# Mutating a nanobody against the transferase Npt

The target is the 4'-phosphopantetheinyl transferase Npt from Actinomycetes.

Target sequence: MIEALLPSAAVPVEAFSDIPGEAPYPGEEDLLVRAVEARRREFVTARRCAREALTRLGYAPAPIRPGPKREPLWPAGVVGSITHCAGYRAAAVARDTALAGLGIDAEPHEPLPDGVAGLVTTAGEPESLARLRAAHPGVHWDRLLFSAKESVYKAWYPLTGRWLGFEDAELSVDPAAGSFTARVLVDASRADGGPPLAALHGRWLVADGLVVTAVAVPRQP

Starting nanobody, numbered sequentially rather than by an antibody scheme: EVQLVESGGGLVQPGGSLRLSCAASGFGESGSPMSWVRQAPGKGLEWIGRIGKDTSPAYNPSLESLVTISRDNSKNTLYLQMNSLRAEDTATYYCARLEPDLDGDPGDRFYWGQGTTVTVSS

Co-folded model of the target and the binder:
Amino acid sequence: MIEALLPSAAVPVEAFSDIPGEAPYPGEEDLLVRAVEARRREFVTARRCAREALTRLGYAPAPIRPGPKREPLWPAGVVGSITHCAGYRAAAVARDTALAGLGIDAEPHEPLPDGVAGLVTTAGEPESLARLRAAHPGVHWDRLLFSAKESVYKAWYPLTGRWLGFEDAELSVDPAAGSFTARVLVDASRADGGPPLAALHGRWLVADGLVVTAVAVPRQP
Amino acid sequence: EVQLVESGGGLVQPGGSLRLSCAASGFGESGSPMSWVRQAPGKGLEWIGRIGKDTSPAYNPSLESLVTISRDNSKNTLYLQMNSLRAEDTATYYCARLEPDLDGDPGDRFYWGQGTTVTVSS
């Protein structure tokens, strides 16, 4: 499913269910000490997806530890992202020589809770969502916008080391192309010396009760 | 434990002013925007505005002249100042926070307080 949203340089692995009784990978047990069983299964499965993706890139299995903002810490030379929600777990990785950044997100395909759109939207987005709802009533565009901004932040944070709030990017969604562009409204400079991330580009799909979004930041020539 | 607790509600006369507070605790990330939302009796939720850690507040245009949002990061506290209150401002007022997920934490991303009630009546 998520493979359709990603460039060929990215290696995705997804799962639609958990393996009953699967033990956490050695060196990750401490991350689950207070987790309820459902959260434990999601974590274990998502990390297995990530390790399989890394193996396909030629990396030996290892614990995936969190960074200071709970981001997954990838081996040197790798960019990647992890997502999970009810009924779905996925990871995607790429060599940092092929992609500068990667973010993925999966959500249940349902509206955001009442009143939440104001927490997620900025600038012209409320008017854009109204037009999208009128033209394409079968999609919960508020949920899709939320998922797309999660994917943007996951790609953004490793390249910048900075916060990007929901108000800090204005998204433009193309329902026919299955794409979106995020226009960054704050300082877009990068830590790696690349050109500013003034815009990020992504793709989306709605299938099987899920919204899935992905952002890939190309490596500059 | 993540918690949002509103306070400062009560009975106020039309034309009066009131300041609400929201104390936030248990959040590991302090950069997320915080919002005020209200619900009048029998109505849906109405977004009032938001403020980020180091950004100016943004408001619902219909309420911008009536409210001021501020944030004290040292106390992890959000404030809503309301002036020239009218009977239609009678509502339960909530603070809310949306935490983006960078992976590895499958927790709830939408956090709401229990609310504080404001009644505007003579």

All structures and changes in binding described here are computed predictions, not laboratory measurements.

## R50Q

R50Q, in CDR2, is predicted to impair binding. The arginine hydrogen-bonds to target T122 and the backbone of G118 and T121, whereas glutamine only grazes the surface, probably for lack of reach. The starting design remains the template for further mutations.

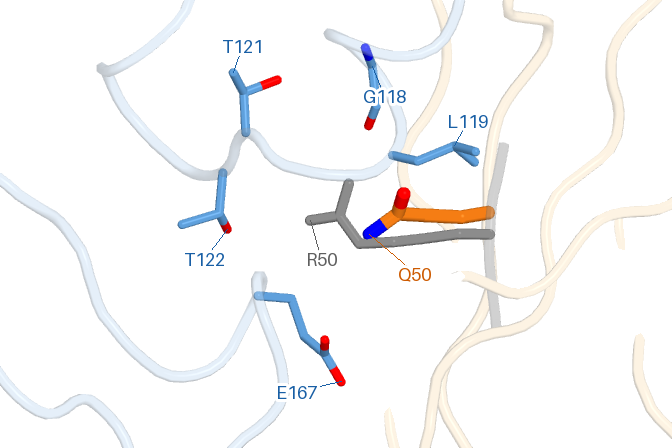
R50Q, with the old side chain in gray, the new one in orange, and target G118, T121 and T122 in blue. Only one of the repeated predictions is pictured each time, with dashes for its possible hydrogen bonds; the text counts only contacts that most of the models share.

## D101S

The CDR3 mutation D101S is expected to enhance affinity. Both residues hydrogen-bond through their backbone to target E150, so the benefit may come from removing a negative charge near that glutamate. Although binder R50 loses its bond to target T122, this variant becomes the template.

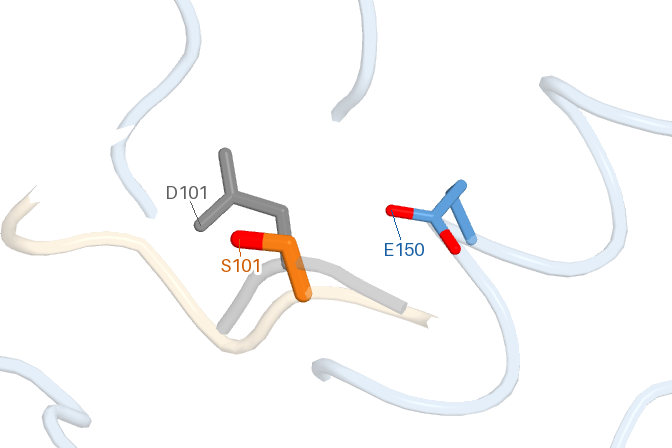
D101S beside target E150.

## P100A/P106L

Together, P100A/P106L are predicted to impair binding severely. In the template, P100 rests against target Y153, W163 and F166, and P106 against target R39 and H84. The variant cannot be placed reliably, so lost packing or a looser CDR3 are only possible explanations.

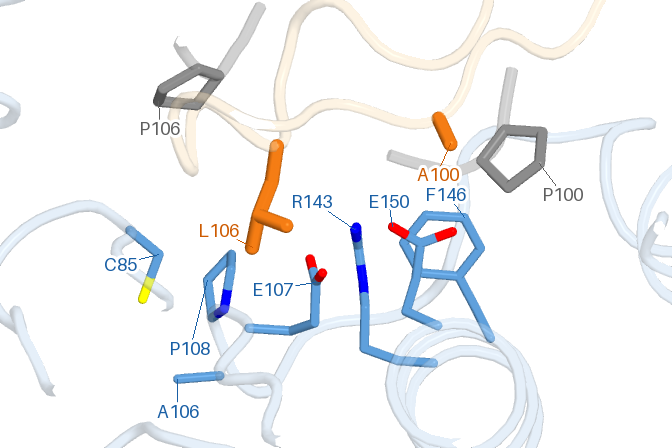
P100A/P106L overlaid on the template's pose, near target R143, F146 and E150.

## L102F

L102F is expected to reduce affinity. Phenylalanine keeps the leucine's contacts with target K69, E71, Y153, K154 and Y157 and adds R70 and P72, while binder D103 gains a salt bridge to target R39. These added contacts do not explain the decline, and the template stays unchanged.

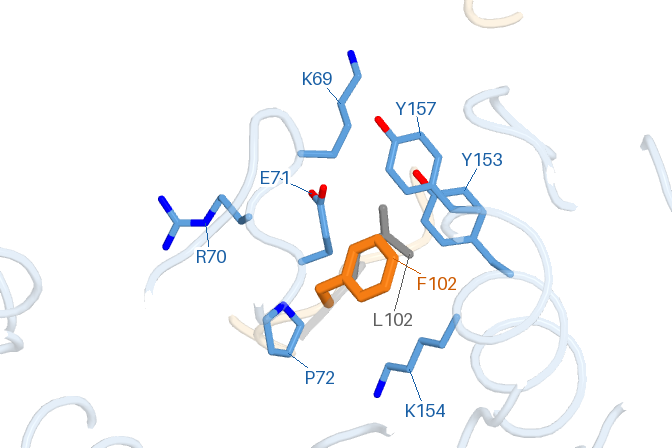
L102F among target K69 to P72, Y153, K154 and Y157.

## L102F/D108E/R109Q

The combination L102F/D108E/R109Q is predicted to improve binding and becomes the template. The pose shifts, and E108 forms a salt bridge with target R70, where the shorter aspartate had no stable partner. Q109 hydrogen-bonds to target E150, replacing the arginine's salt bridges. Because L102F alone is unfavorable, the gain presumably depends on one or both accompanying mutations.

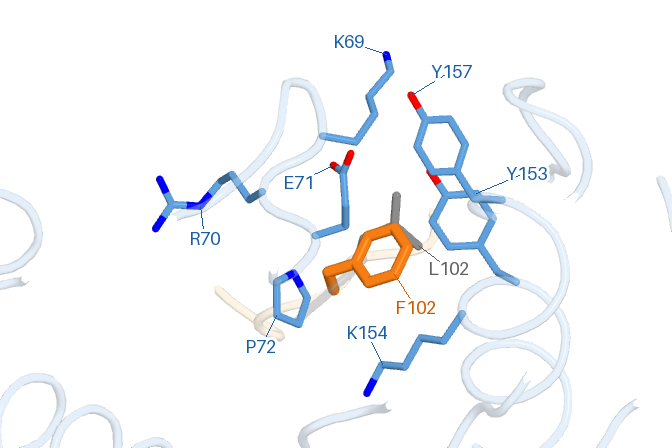
L102F in the triple variant, with target K69, R70, Y153 and Y157.

## E29V/D105P

E29V/D105P is expected to reduce affinity and is dropped. CDR1 position 29 has no lasting contact before or after, and proline removes only a glancing contact with target R39. The cost may be indirect, since binder L98 loses its packing against target F146, and binder D103 its backbone bond to target H84.

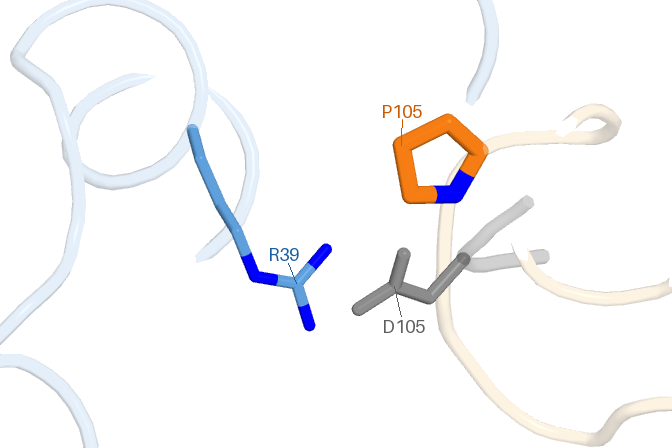
D105P near target R39.

## P100R/F102Q

With P100R/F102Q, the prediction is again impaired binding. In a shifted pose, arginine retains the proline's aromatic neighbors and adds a salt bridge to target E150. Glutamine, however, loses the phenylalanine's contacts with target K69, K154 and Y157. That loss may outweigh the new bridge, though the mutations are not tested separately. Neither is kept.

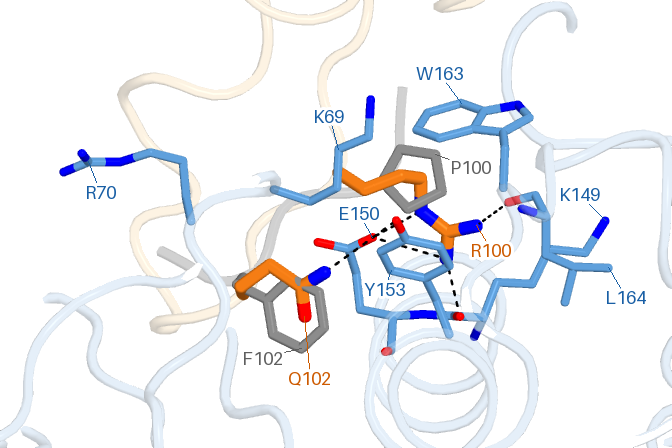
P100R/F102Q with target R70, E150, Y153 and W163.

## P106L

On its own, P106L is predicted to improve binding. The proline has no stable contact in this template, whereas leucine reaches target P113 and F146. Covering this hydrophobic patch apparently outweighs losing the salt bridge from binder E108 to target R70, and the mutation is carried forward. The result casts suspicion on P100A in the earlier pair, although that template was different.

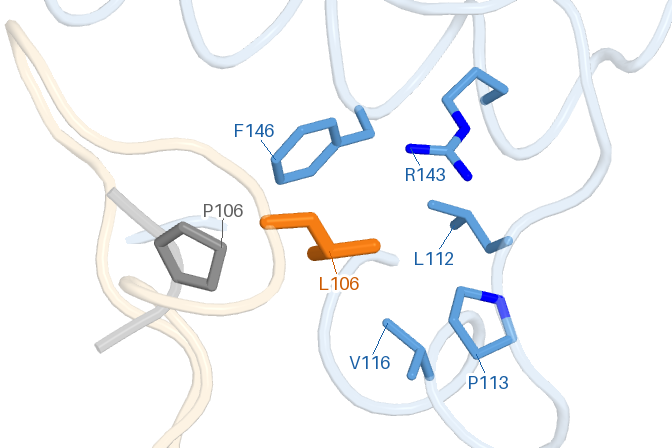
P106L near target P113, V116 and F146, with the previous binder overlaid on the new pose.

## P33A/S101F/F102I

P33A/S101F/F102I is expected to reduce affinity, so the template stands. In CDR1, A33 adds a backbone hydrogen bond to target E167. In CDR3, however, position 101 loses its backbone bond to target E150, and I102 lacks the contacts with target Y153, K154 and Y157. The pose also shifts, and binder D103 separates from target R70.

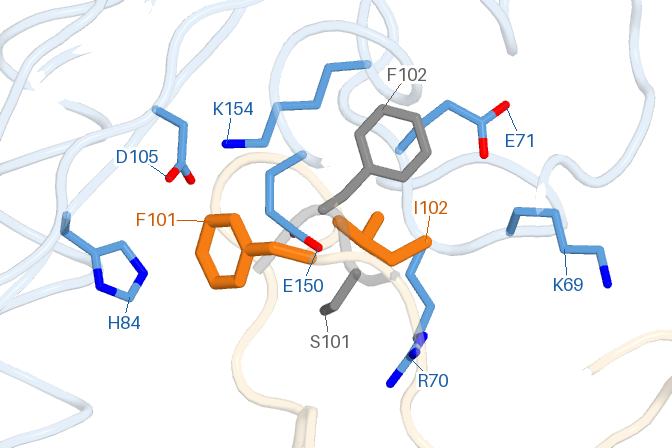
S101F and F102I with target K69, R70, E71, E150 and K154.

## S101F

S101F alone is predicted to impair binding greatly and is rejected. The backbone bond to target E150 survives, but binder D103 loses its backbone bond to target R39 and its packing against R70. The bulky ring may disturb the neighboring loop, although the milder decline of the preceding variant suggests that its cost depends on context.

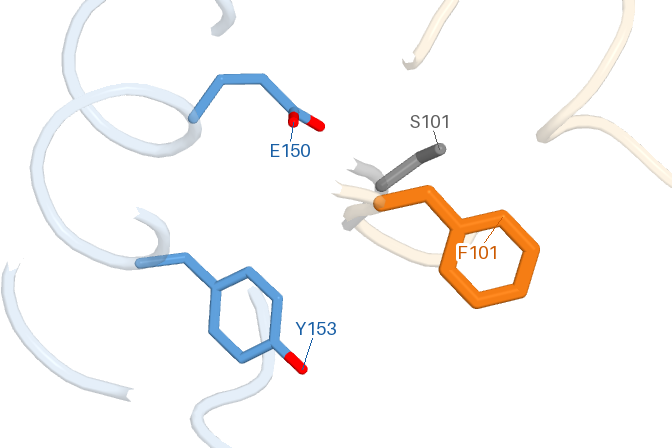
S101F beside target E150 and Y153.

## P100S/S101R/F110Y

A large reduction in affinity is expected from P100S/S101R/F110Y. S100 hydrogen-bonds to target E150 but gives up the proline's packing against W163, G165 and F166. R101 keeps the backbone bond, and position 110 moves from target L119 to P113 and V116 as the pose shifts. Lost packing at 100 and added bulk at 101 are both plausible causes, and the variant is discarded.

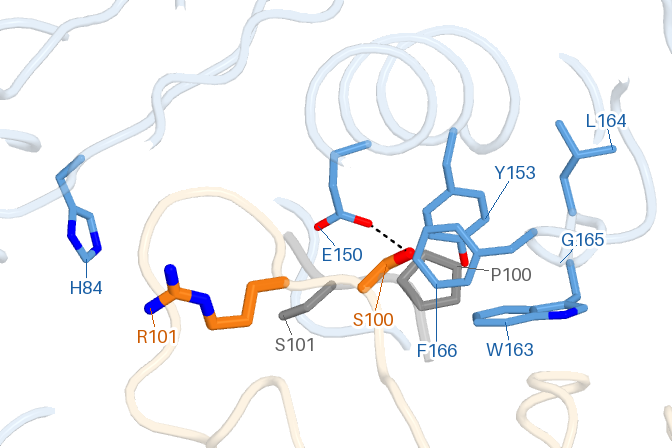
P100S and S101R with target E150, Y153, W163 and F166.

## E99F/L106Q/Q109M

E99F/L106Q/Q109M is predicted to impair binding sharply and is not retained. The template residues contact target W163, the P113 and F146 patch, and E150, respectively. No dependable pose emerges for the variant, but a polar residue at the hydrophobic patch and a nonpolar one at the glutamate both seem poorly matched.

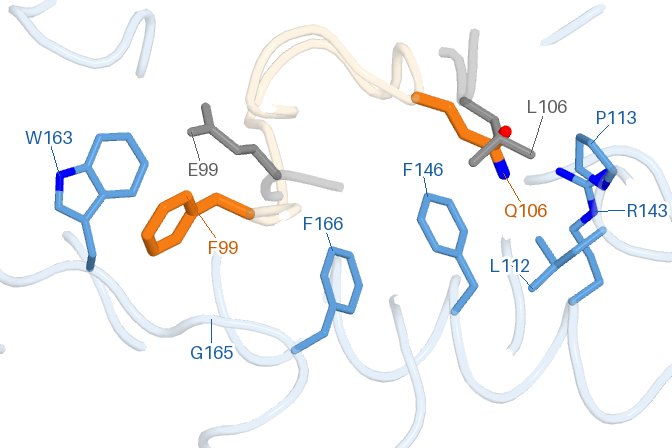
E99F and L106Q with target P113, F146 and W163.

## R50N

R50N is expected to reduce affinity strongly. Asparagine still bonds to the backbone of target G118, but not to T121. As with glutamine, a shorter, neutral amide seems unable to span this stretch of backbone, so arginine stays.

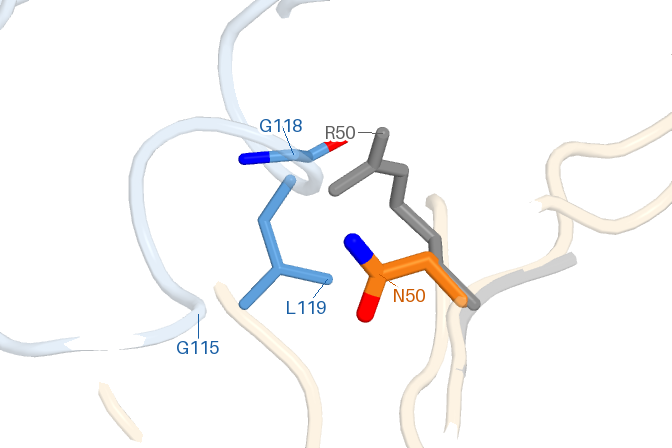
R50N near target G115, G118 and L119, with the previous binder overlaid on the new pose.

## P100W/D103Y

The pair P100W/D103Y is predicted to impair binding severely and is set aside. Tyrosine removes the charge with which D103 pairs with target R39 and R70, and tryptophan may crowd the proline's aromatic site. Both explanations are tentative, because the variant's placement is uncertain.

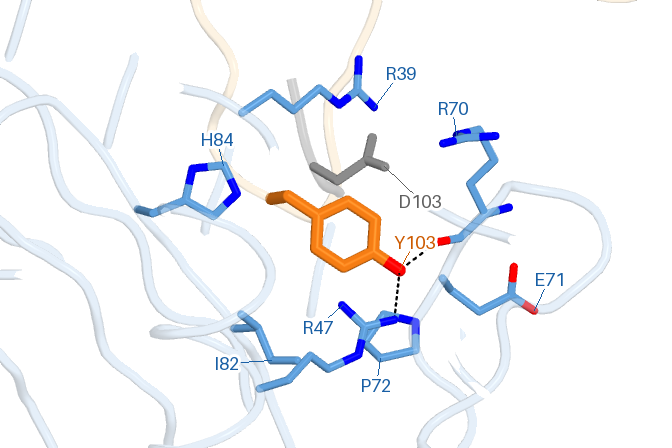
D103Y with target R39, R70 and H84.

## F102M

F102M is expected to reduce affinity. Methionine holds on to target E71, Y153, K154 and Y157 and gains P158, but loses K69 and R70. The broader, rigid ring may bridge the two sides of this site better, and the template keeps it.

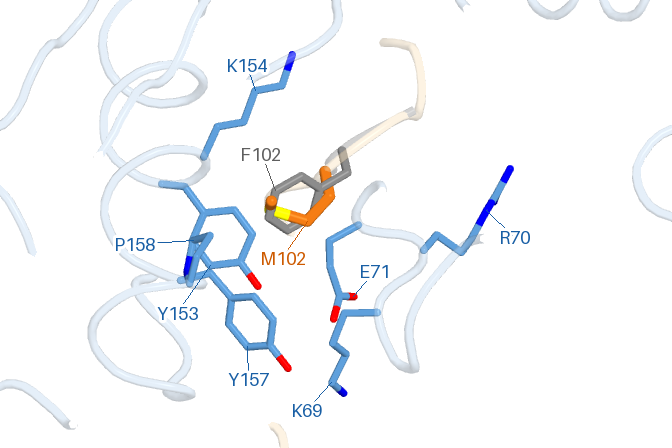
F102M among target K69, R70, Y153, Y157 and P158.

## R97W

R97W is predicted to leave binding essentially unchanged. At the base of CDR3, arginine only brushes target L119 and W163, while tryptophan settles against W163. The closer contact brings no evident benefit, and the mutation is not adopted.

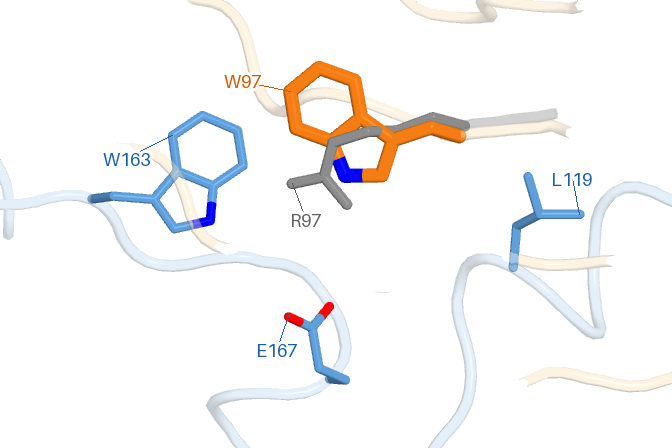
R97W near target L119, W163 and E167.

## P33A/F110I

P33A/F110I is expected to enhance affinity and becomes the template. Alanine, which unlike proline has a backbone NH, gains a backbone hydrogen bond to target E167. I110 lies against target V116, where phenylalanine met L119, and binder L98 gains contact with target V120. Either mutation, or both, may be responsible.

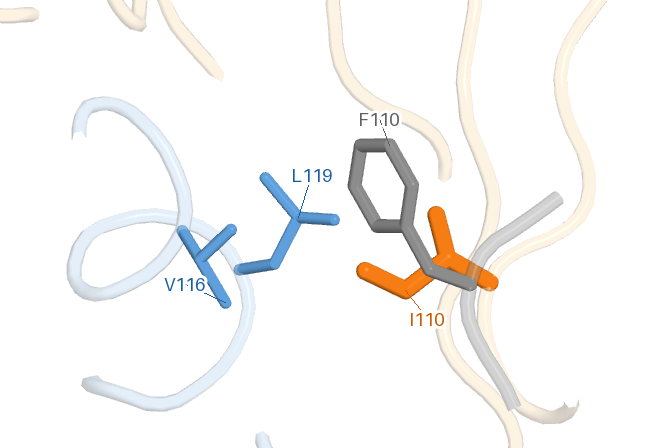
F110I beside target V116 and L119.

## P33A/D101S/L102F/P106L/D108E/R109Q/F110I

This last template is the best design overall. Its interface is modelled with confidence, and it is predicted to bind far better than the starting nanobody.

Final sequence: EVQLVESGGGLVQPGGSLRLSCAASGFGESGSAMSWVRQAPGKGLEWIGRIGKDTSPAYNPSLESLVTISRDNSKNTLYLQMNSLRAEDTATYYCARLEPSFDGDLGEQIYWGQGTTVTVSS

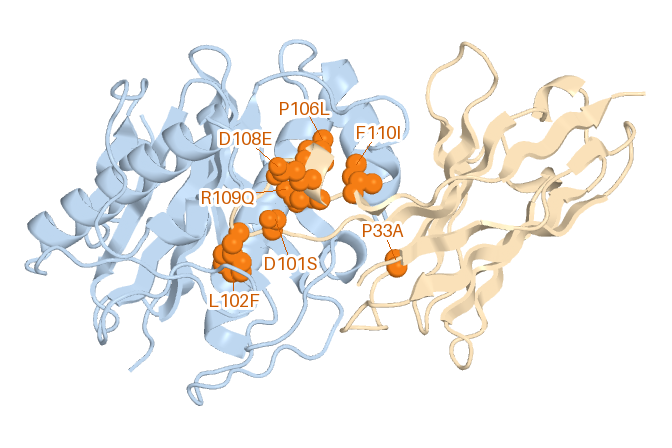
The final complex, with the target in pale blue, the binder in pale orange and the mutated side chains as orange spheres.

The predictions favor an interface carried mainly by CDR3, with nonpolar side chains fitted to each site. Binder P100 sits against target Y153, W163 and F166, while binder L98, L106 and I110 cover the hydrophobic surface around target V116, L119 and F146. Binder F102 spans from the target's K69 loop to its Y153 helix, though it is favored over leucine only in the company of D108E/R109Q.

Around this core, the favored binder residues are a long arginine at 50 for the target backbone, a small neutral serine at 101 near target E150, and an aspartate at 103 facing target R39 and R70. Alanine at 33 and glutamine at 109 contribute hydrogen bonds, but these, like position 103, are varied only in combinations.

The predictions argue against shortening R50, adding bulk at 101, or exchanging F102 for methionine, and every variant that replaces P100 fares worse. Extra contacts alone are no assurance of better predicted binding.